# Substitutions in a helical minibinder against the At1g61610 bulb-type lectin domain

The starting design is a 93-residue minibinder that lays helices 1 and 4 across strands and loops of its target, the bulb-type lectin domain of the putative G-type lectin S-receptor-like serine/threonine-protein kinase At1g61610 from Arabidopsis thaliana. Every structure and binding effect described here is computed, not measured.

Target sequence: SNSFTRNHTIREGDSLISEDESFELGFFTPKNSTLRYVGIWYKNIEPQTVVWVANREKPLLDHKGALKIADDGNLVIVNGQNETIWSTNVEPESNNTVAVLFKTGDLVLCSDSDRRKWYWES

Starting design: SKKEIKKEGRELSKKTKEFLKEFMEYKKKGDNEGQMKAALKYRDLSPGVEEAVEKIKKMSPKEQAKALDELLKKVAKDRNERVKELLELYKQQ

Structure prediction before any mutation:
Amino acid sequence: SNSFTRNHTIREGDSLISEDESFELGFFTPKNSTLRYVGIWYKNIEPQTVVWVANREKPLLDHKGALKIADDGNLVIVNGQNETIWSTNVEPESNNTVAVLFKTGDLVLCSDSDRRKWYWES
Amino acid sequence: SKKEIKKEGRELSKKTKEFLKEFMEYKKKGDNEGQMKAALKYRDLSPGVEEAVEKIKKMSPKEQAKALDELLKKVAKDRNERVKELLELYKQQ
């Protein structure tokens, strides 16, 4: 799947894959690190080639994080204590939003009812 | 500063996505010359790309394909190391 809404949560082991299968979004740890991040990488090349990192300022310290759509419609990362450590921090017109991973490798938060209406992009 | 680190990260992300899409599309077509052009276009991602491409141009098409796979691994490795460096700088801020 290349998208998700409020009724879905992306956790360890889950991912989004762009429609052309070029890019994947999920959780990772950089080589020689113990820290956990949500990022986008180009699929099926070695080494894993990360092109974007969401929670670059506040890494996760374990594997209990989640990426989800919050009640206000923002895309957020929460830790195992359900504390928000990263957010798109926008003001959608409605909380009915969708996160979409495009074949360009861009993650976009848009209106679920009108996917041409973009609220945020990576 | 965090603003400078953020700007560098955004530019690195943009260039890497563009490079990978272009380079890998040419690879799917078996277009070695296209891959070399893409590598040169984005040579700022990894040191020594210009020198590597000059050597690759002199190879047979079969040897070029192998060398381009190795060049991708080098660029990816250098790219990942820069990402790691930026993440460490965020921790220091």

Helix 1 covers target Phe23, Tyr42, Ile45 and Val51, with lysines forming salt bridges to target Asp20, Glu57 and Asp106. Helix 4 follows the target loop from Pro47 to Val50, hydrogen-bonding to its backbone, and continues toward target Val53, Arg56 and Leu35. Each design is made from, and compared with, the best so far, called the template. Substitutions are always in the binder.

(1) Ser13→Asn and Lys84→Asp replace residues that hydrogen-bond to the target backbone at Val51 and Lys31, respectively. The modelled interface improves greatly, and this design becomes the template. Asn13 keeps its hydrogen bond and also packs against target Val51, while Asp84 makes no lasting contact. The closer fit at position 13 may explain the gain, though neither substitution is tested alone.

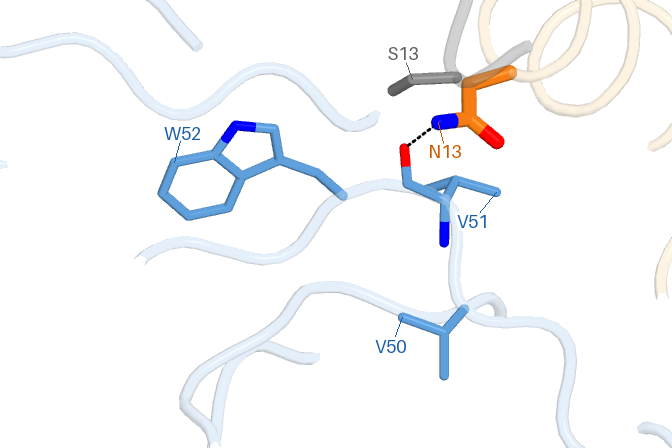
Ser13→Asn, with the old side chain in gray, the new in orange, and target Val50, Val51 and Trp52 in blue. The close-ups each come from a single predicted structure, whose polar contacts are dashed; the text follows the consensus of the predictions, so the two can differ.

(2) Gly9→Leu alters a position without steady contact, and Leu20→Val shortens a side chain resting on target Tyr42, Ile45 and Thr49. Predicted binding is much weaker. The model finds no reliable placement for the binder, so contacts cannot show which substitution is responsible.

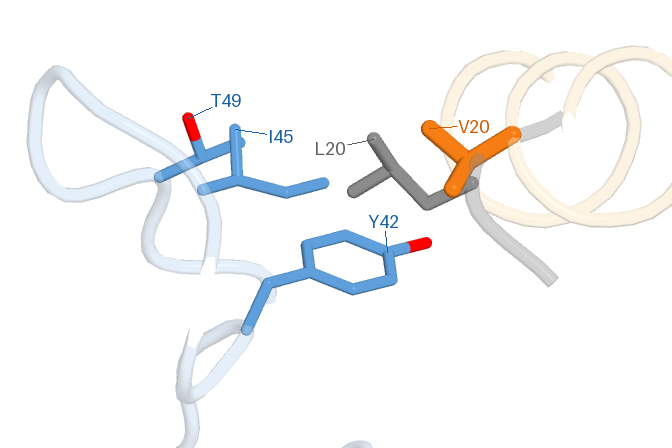
Leu20→Val with target Tyr42, Ile45 and Thr49.

(3) Arg43→Glu, at a helix 2 position with no stable target contact, accompanies Arg79→His. Arg79 lies against target Thr49 and hydrogen-bonds to the backbone of target Val50. The design is expected to be a weaker binder. His79 preserves both interactions, but binder Lys21 loses a hydrogen bond to target Ser22, and binder Leu87 leaves target Arg56. These indirect losses may contribute.

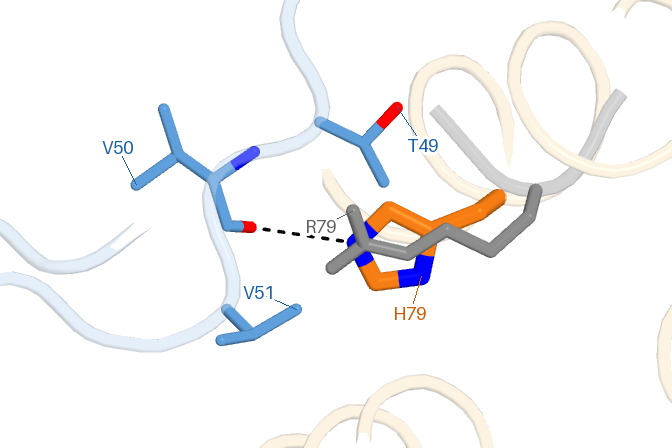
Arg79→His with target Thr49, Val50 and Val51.

(4) Lys17→Arg is paired with the same Arg79→His. Lys17 touches target Phe23, Val51 and Gly105 and forms a salt bridge with target Asp106. The modelled interface deteriorates. Arg17 retains the packing but trades the salt bridge for a hydrogen bond to the backbone of target Thr104. That trade may be costly, although His79, shared with design 3, is also suspect.

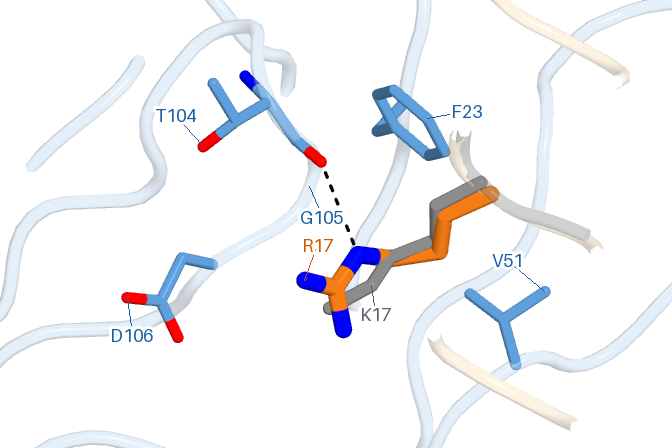
Lys17→Arg with target Phe23, Val51, Thr104, Gly105 and Asp106.

(5) Met24→Arg, Arg79→Tyr and Tyr90→Ala come together. Met24 covers target Tyr42 and Ile45, Arg79 holds target Thr49 and Val50, and Tyr90 hydrogen-bonds to target Glu57. By the model, this design is far less likely to bind. No dependable pose emerges. Placing a charge on a hydrophobic patch is one possible cause, which cannot be separated from the other changes.

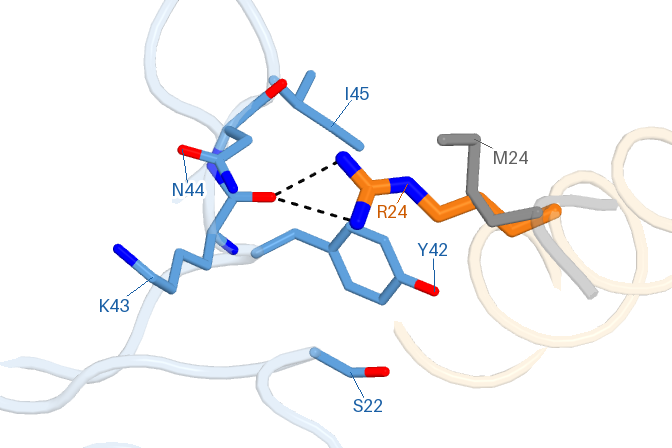
Met24→Arg with target Ser22 and Tyr42 through Ile45.

(6) Ala76→Trp enlarges a helix 4 residue that sits against target Pro47. The substitution is predicted to be very harmful. The binder no longer docks convincingly, probably because the rigid indole ring needs more room than the target loop leaves.

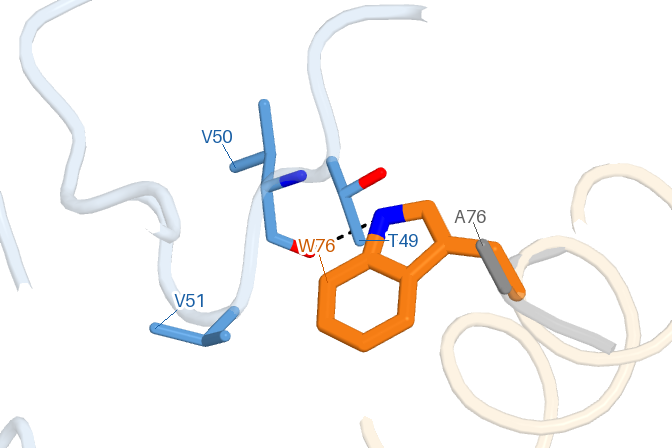
Ala76→Trp with target Thr49, Val50 and Val51, the template overlaid on the new pose.

(7) Ala76→Phe puts a smaller aromatic ring at the same contact with target Pro47. Predicted binding is again much weaker, and the placement is uncertain. Even a single ring appears too bulky or inflexible here.

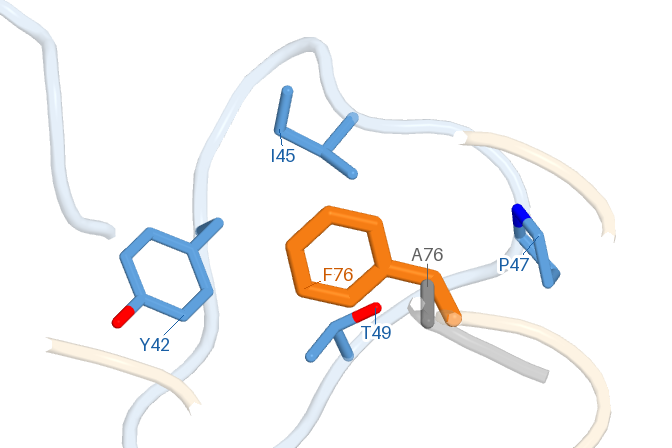
Ala76→Phe with target Tyr42, Ile45, Pro47 and Thr49.

(8) Ala76→Leu presents an aliphatic side chain to target Pro47 in place of the methyl group. The modelled interface improves slightly, making this the template. Leu76 stays on the proline as the binder shifts. Binder Lys2 gains a salt bridge to target Glu57, Lys17 a hydrogen bond to the backbone of target Thr104, and Tyr90 a contact with target Arg56. Some helix 1 packing is lost, as is the salt bridge from Lys21 to target Asp20, which may be why the gain is small.

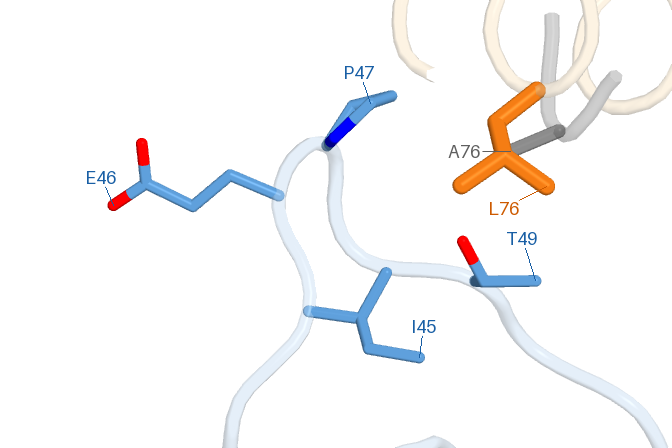
Ala76→Leu with target Ile45, Glu46, Pro47 and Thr49.

(9) Leu20→Met changes the residue on target Tyr42 and Ile45, while Leu76→Ile and Lys77→Arg change those that rest on and graze target Pro47, respectively. A much weaker binder is expected. Met20 keeps only the tyrosine contact, Ile76 scarcely reaches the loop, and Arg77 has no steady partner. Looser packing in this region is a plausible cause.

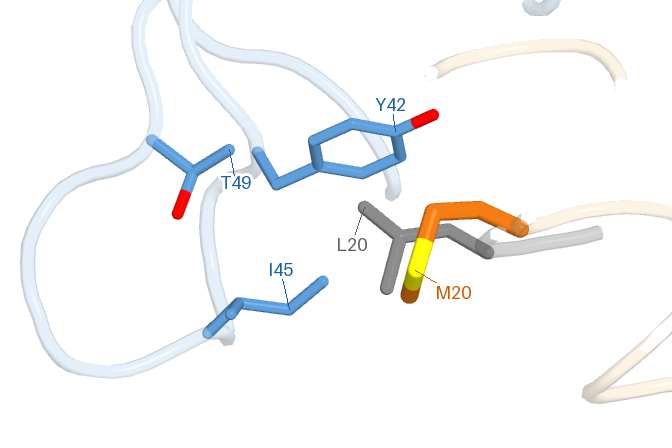
Leu20→Met with target Tyr42, Ile45 and Thr49.

(10) Leu87→Ile is combined with Tyr90→Ala. Leu87 touches target Val53, and Tyr90 lies on target Arg56 and Glu57, hydrogen-bonding to the latter. Predicted binding is about the same, and the template stays. Ile87 adds contacts with target Pro30 and Tyr37, Ala90 still touches both partners, and binder Gln93 now hydrogen-bonds to target Glu57, perhaps compensating for the missing hydroxyl.

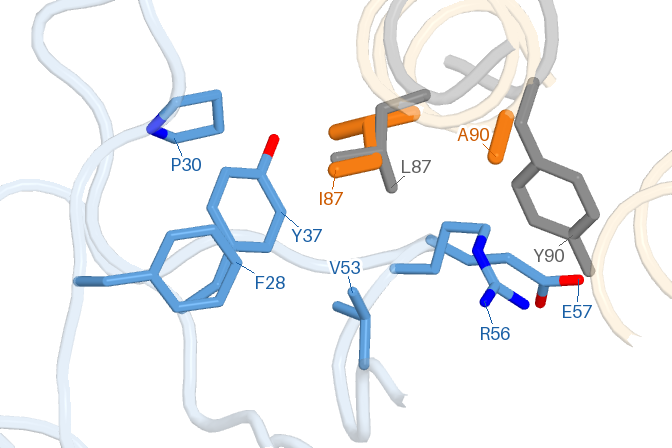
Leu87→Ile and Tyr90→Ala with target Pro30, Tyr37, Val53, Arg56 and Glu57.

(11) Asn13→Leu and Lys17→Tyr replace two residues lying on target Val51. Asn13 also bonds to its backbone, and Lys17 engages target Thr104 and Asp106. The modelled interface deteriorates sharply. Leu13 meets target Val51 and Trp52, and Tyr17 meets target Phe23 and Tyr42, with a hydrogen bond from its own backbone to the latter. These contacts apparently do not repay the lost polar interactions, including the salt bridge.

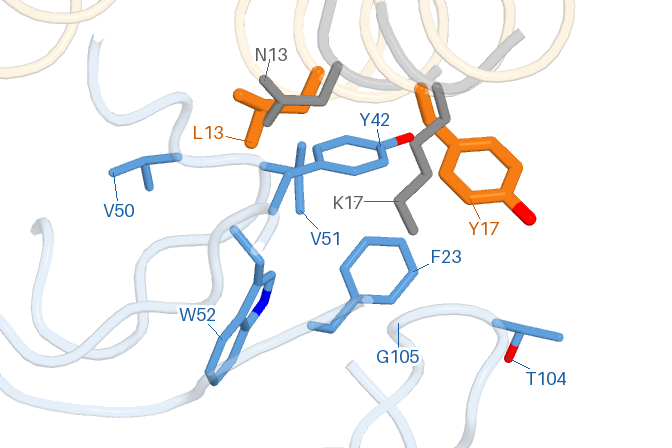
Asn13→Leu and Lys17→Tyr with target Phe23, Tyr42, Val51, Trp52 and Thr104.

(12) Lys91→Ala trims a side chain that leans on target Leu35. The substitution is predicted to be harmless but brings no clear gain, and it is not kept. Ala91 only brushes the leucine, suggesting that this contact contributes little.

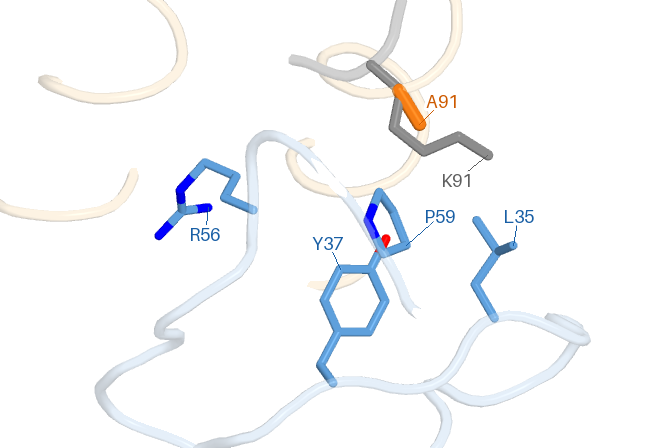
Lys91→Ala with target Leu35, Tyr37, Arg56 and Pro59.

(13) Leu20→Met, Arg79→Trp and Leu87→Arg alter the contacts with target Tyr42 and Ile45, Thr49 and Val50, and Val53, respectively. The model rates binding as far less likely and cannot place the binder with confidence. Bulk at position 79 or charge at 87 could be responsible, and Met20 is not excluded.

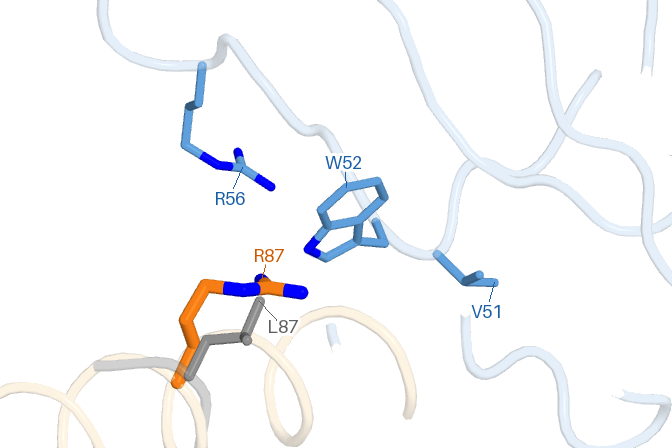
Leu87→Arg with target Val51, Trp52 and Arg56, the template overlaid on the new pose.

(14) Asn13→Leu and Leu76→Lys change the partners of target Val51 and Pro47. Predicted binding is much weaker, with no trustworthy pose to inspect. A charged lysine may suit the nonpolar proline ring poorly, but its effect is not isolated.

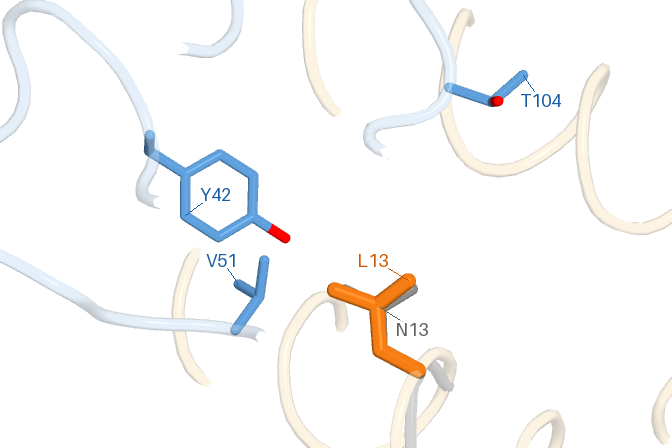
Asn13→Leu with target Tyr42, Val51 and Thr104, the template overlaid on the new pose.

(15) Leu87→Met makes the side chain on target Val53 more flexible. The modelled interface is about as good as before, and the template is retained. Met87 lies against target Arg56 instead, while binder Lys6 takes over from Lys2 in pairing with target Glu57. Position 87 seems to accept several hydrophobic shapes.

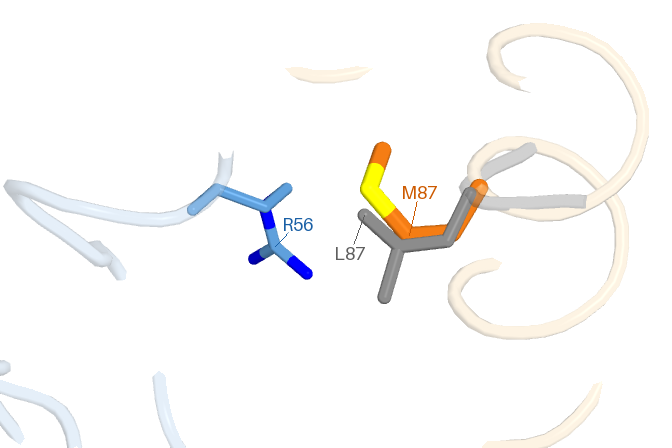
Leu87→Met with target Arg56, the template overlaid on the new pose.

(16) Asn13→Leu, at the contact with target Val51, now accompanies Asp84→Tyr, where the aspartate only skims target Pro30 and Lys31. Predicted binding is essentially unchanged, and neither is carried forward. Leu13 loses the backbone hydrogen bond but covers target Val51 and Trp52, and Tyr84 settles onto target Pro30 and Lys31. Unless Tyr84 masks a cost, this points to Tyr17 and Lys76 as the main liabilities in designs 11 and 14.

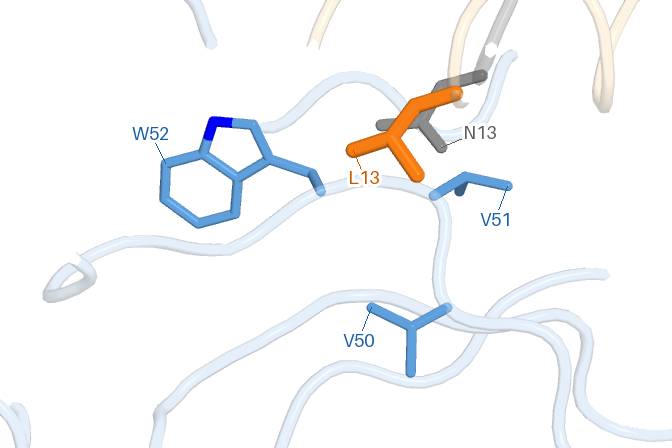
Asn13→Leu with target Val50, Val51 and Trp52.

(17) Leu20→Val, Lys77→Glu and Lys91→Ile are combined. Leu20 rests on target Tyr42 and Ile45, Lys77 grazes target Pro47, and Lys91 touches target Leu35. The design is expected to be a stronger binder and becomes the template. Val20 keeps the tyrosine contact, Glu77 packs against target Pro47, and Ile91 turns to target Pro59. Packing on the two prolines may supply the gain, though no single substitution can be credited. Since Val20 is tolerated here, Leu9 is the likelier problem in design 2, albeit on a different template.

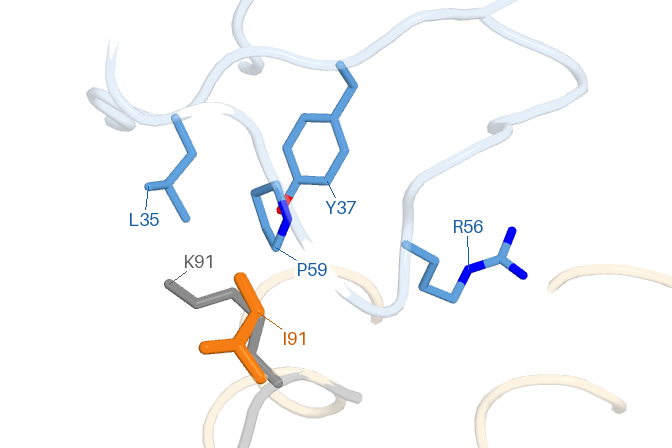
Lys91→Ile with target Leu35, Tyr37, Arg56 and Pro59.

(18) Lys6→Asn replaces a positively charged residue close to target Arg56. Predicted binding hardly changes, and the template stands. Asn6 hydrogen-bonds to the arginine, and the contacts do not explain why exchanging like charges for a hydrogen bond brings no clear benefit.

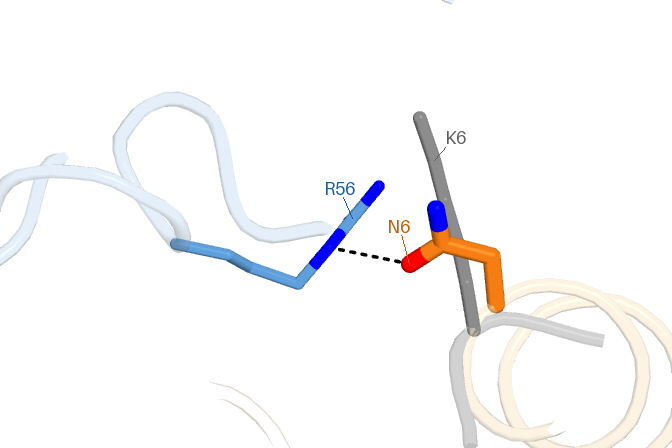
Lys6→Asn with target Arg56.

Design 17 is the best overall, with a confidently modelled interface and much stronger predicted binding than the start. It carries Ser13→Asn, Leu20→Val, Ala76→Leu, Lys77→Glu, Lys84→Asp and Lys91→Ile.

Final design: SKKEIKKEGRELNKKTKEFVKEFMEYKKKGDNEGQMKAALKYRDLSPGVEEAVEKIKKMSPKEQAKALDELLKKVLEDRNERVDELLELYIQQ

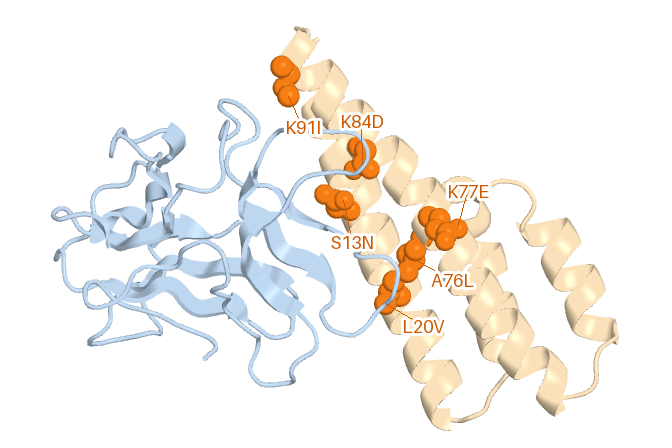
The final complex, with the target in pale blue, the binder in pale orange and side chains that differ from the start as orange spheres.

The predictions favor a binder that hydrogen-bonds to the target backbone between Gln48 and Val51 and surrounds that stretch with moderately sized nonpolar side chains. On helix 1, this means Asn13 at target Val51 (leucine is tolerated alongside Tyr84), Lys17 paired with target Asp106, and valine or leucine at position 20 on target Tyr42. On helix 4, it means Leu76 on target Pro47, with Arg79 and Asn80 bonding to the loop backbone. Glu77 and Ile91, against target Pro47 and Pro59, are favored as a set with Val20. Binder position 87 accepts leucine, isoleucine or methionine, and positions 6, 84 and 90 appear permissive.

The clearest thing to avoid is an aromatic ring at binder position 76. The predictions also disfavor designs that replace Lys17 or Arg79, or that introduce Leu9, Met20, Arg24, Ile76, Lys76 or Arg87, although this evidence comes only from combined substitutions.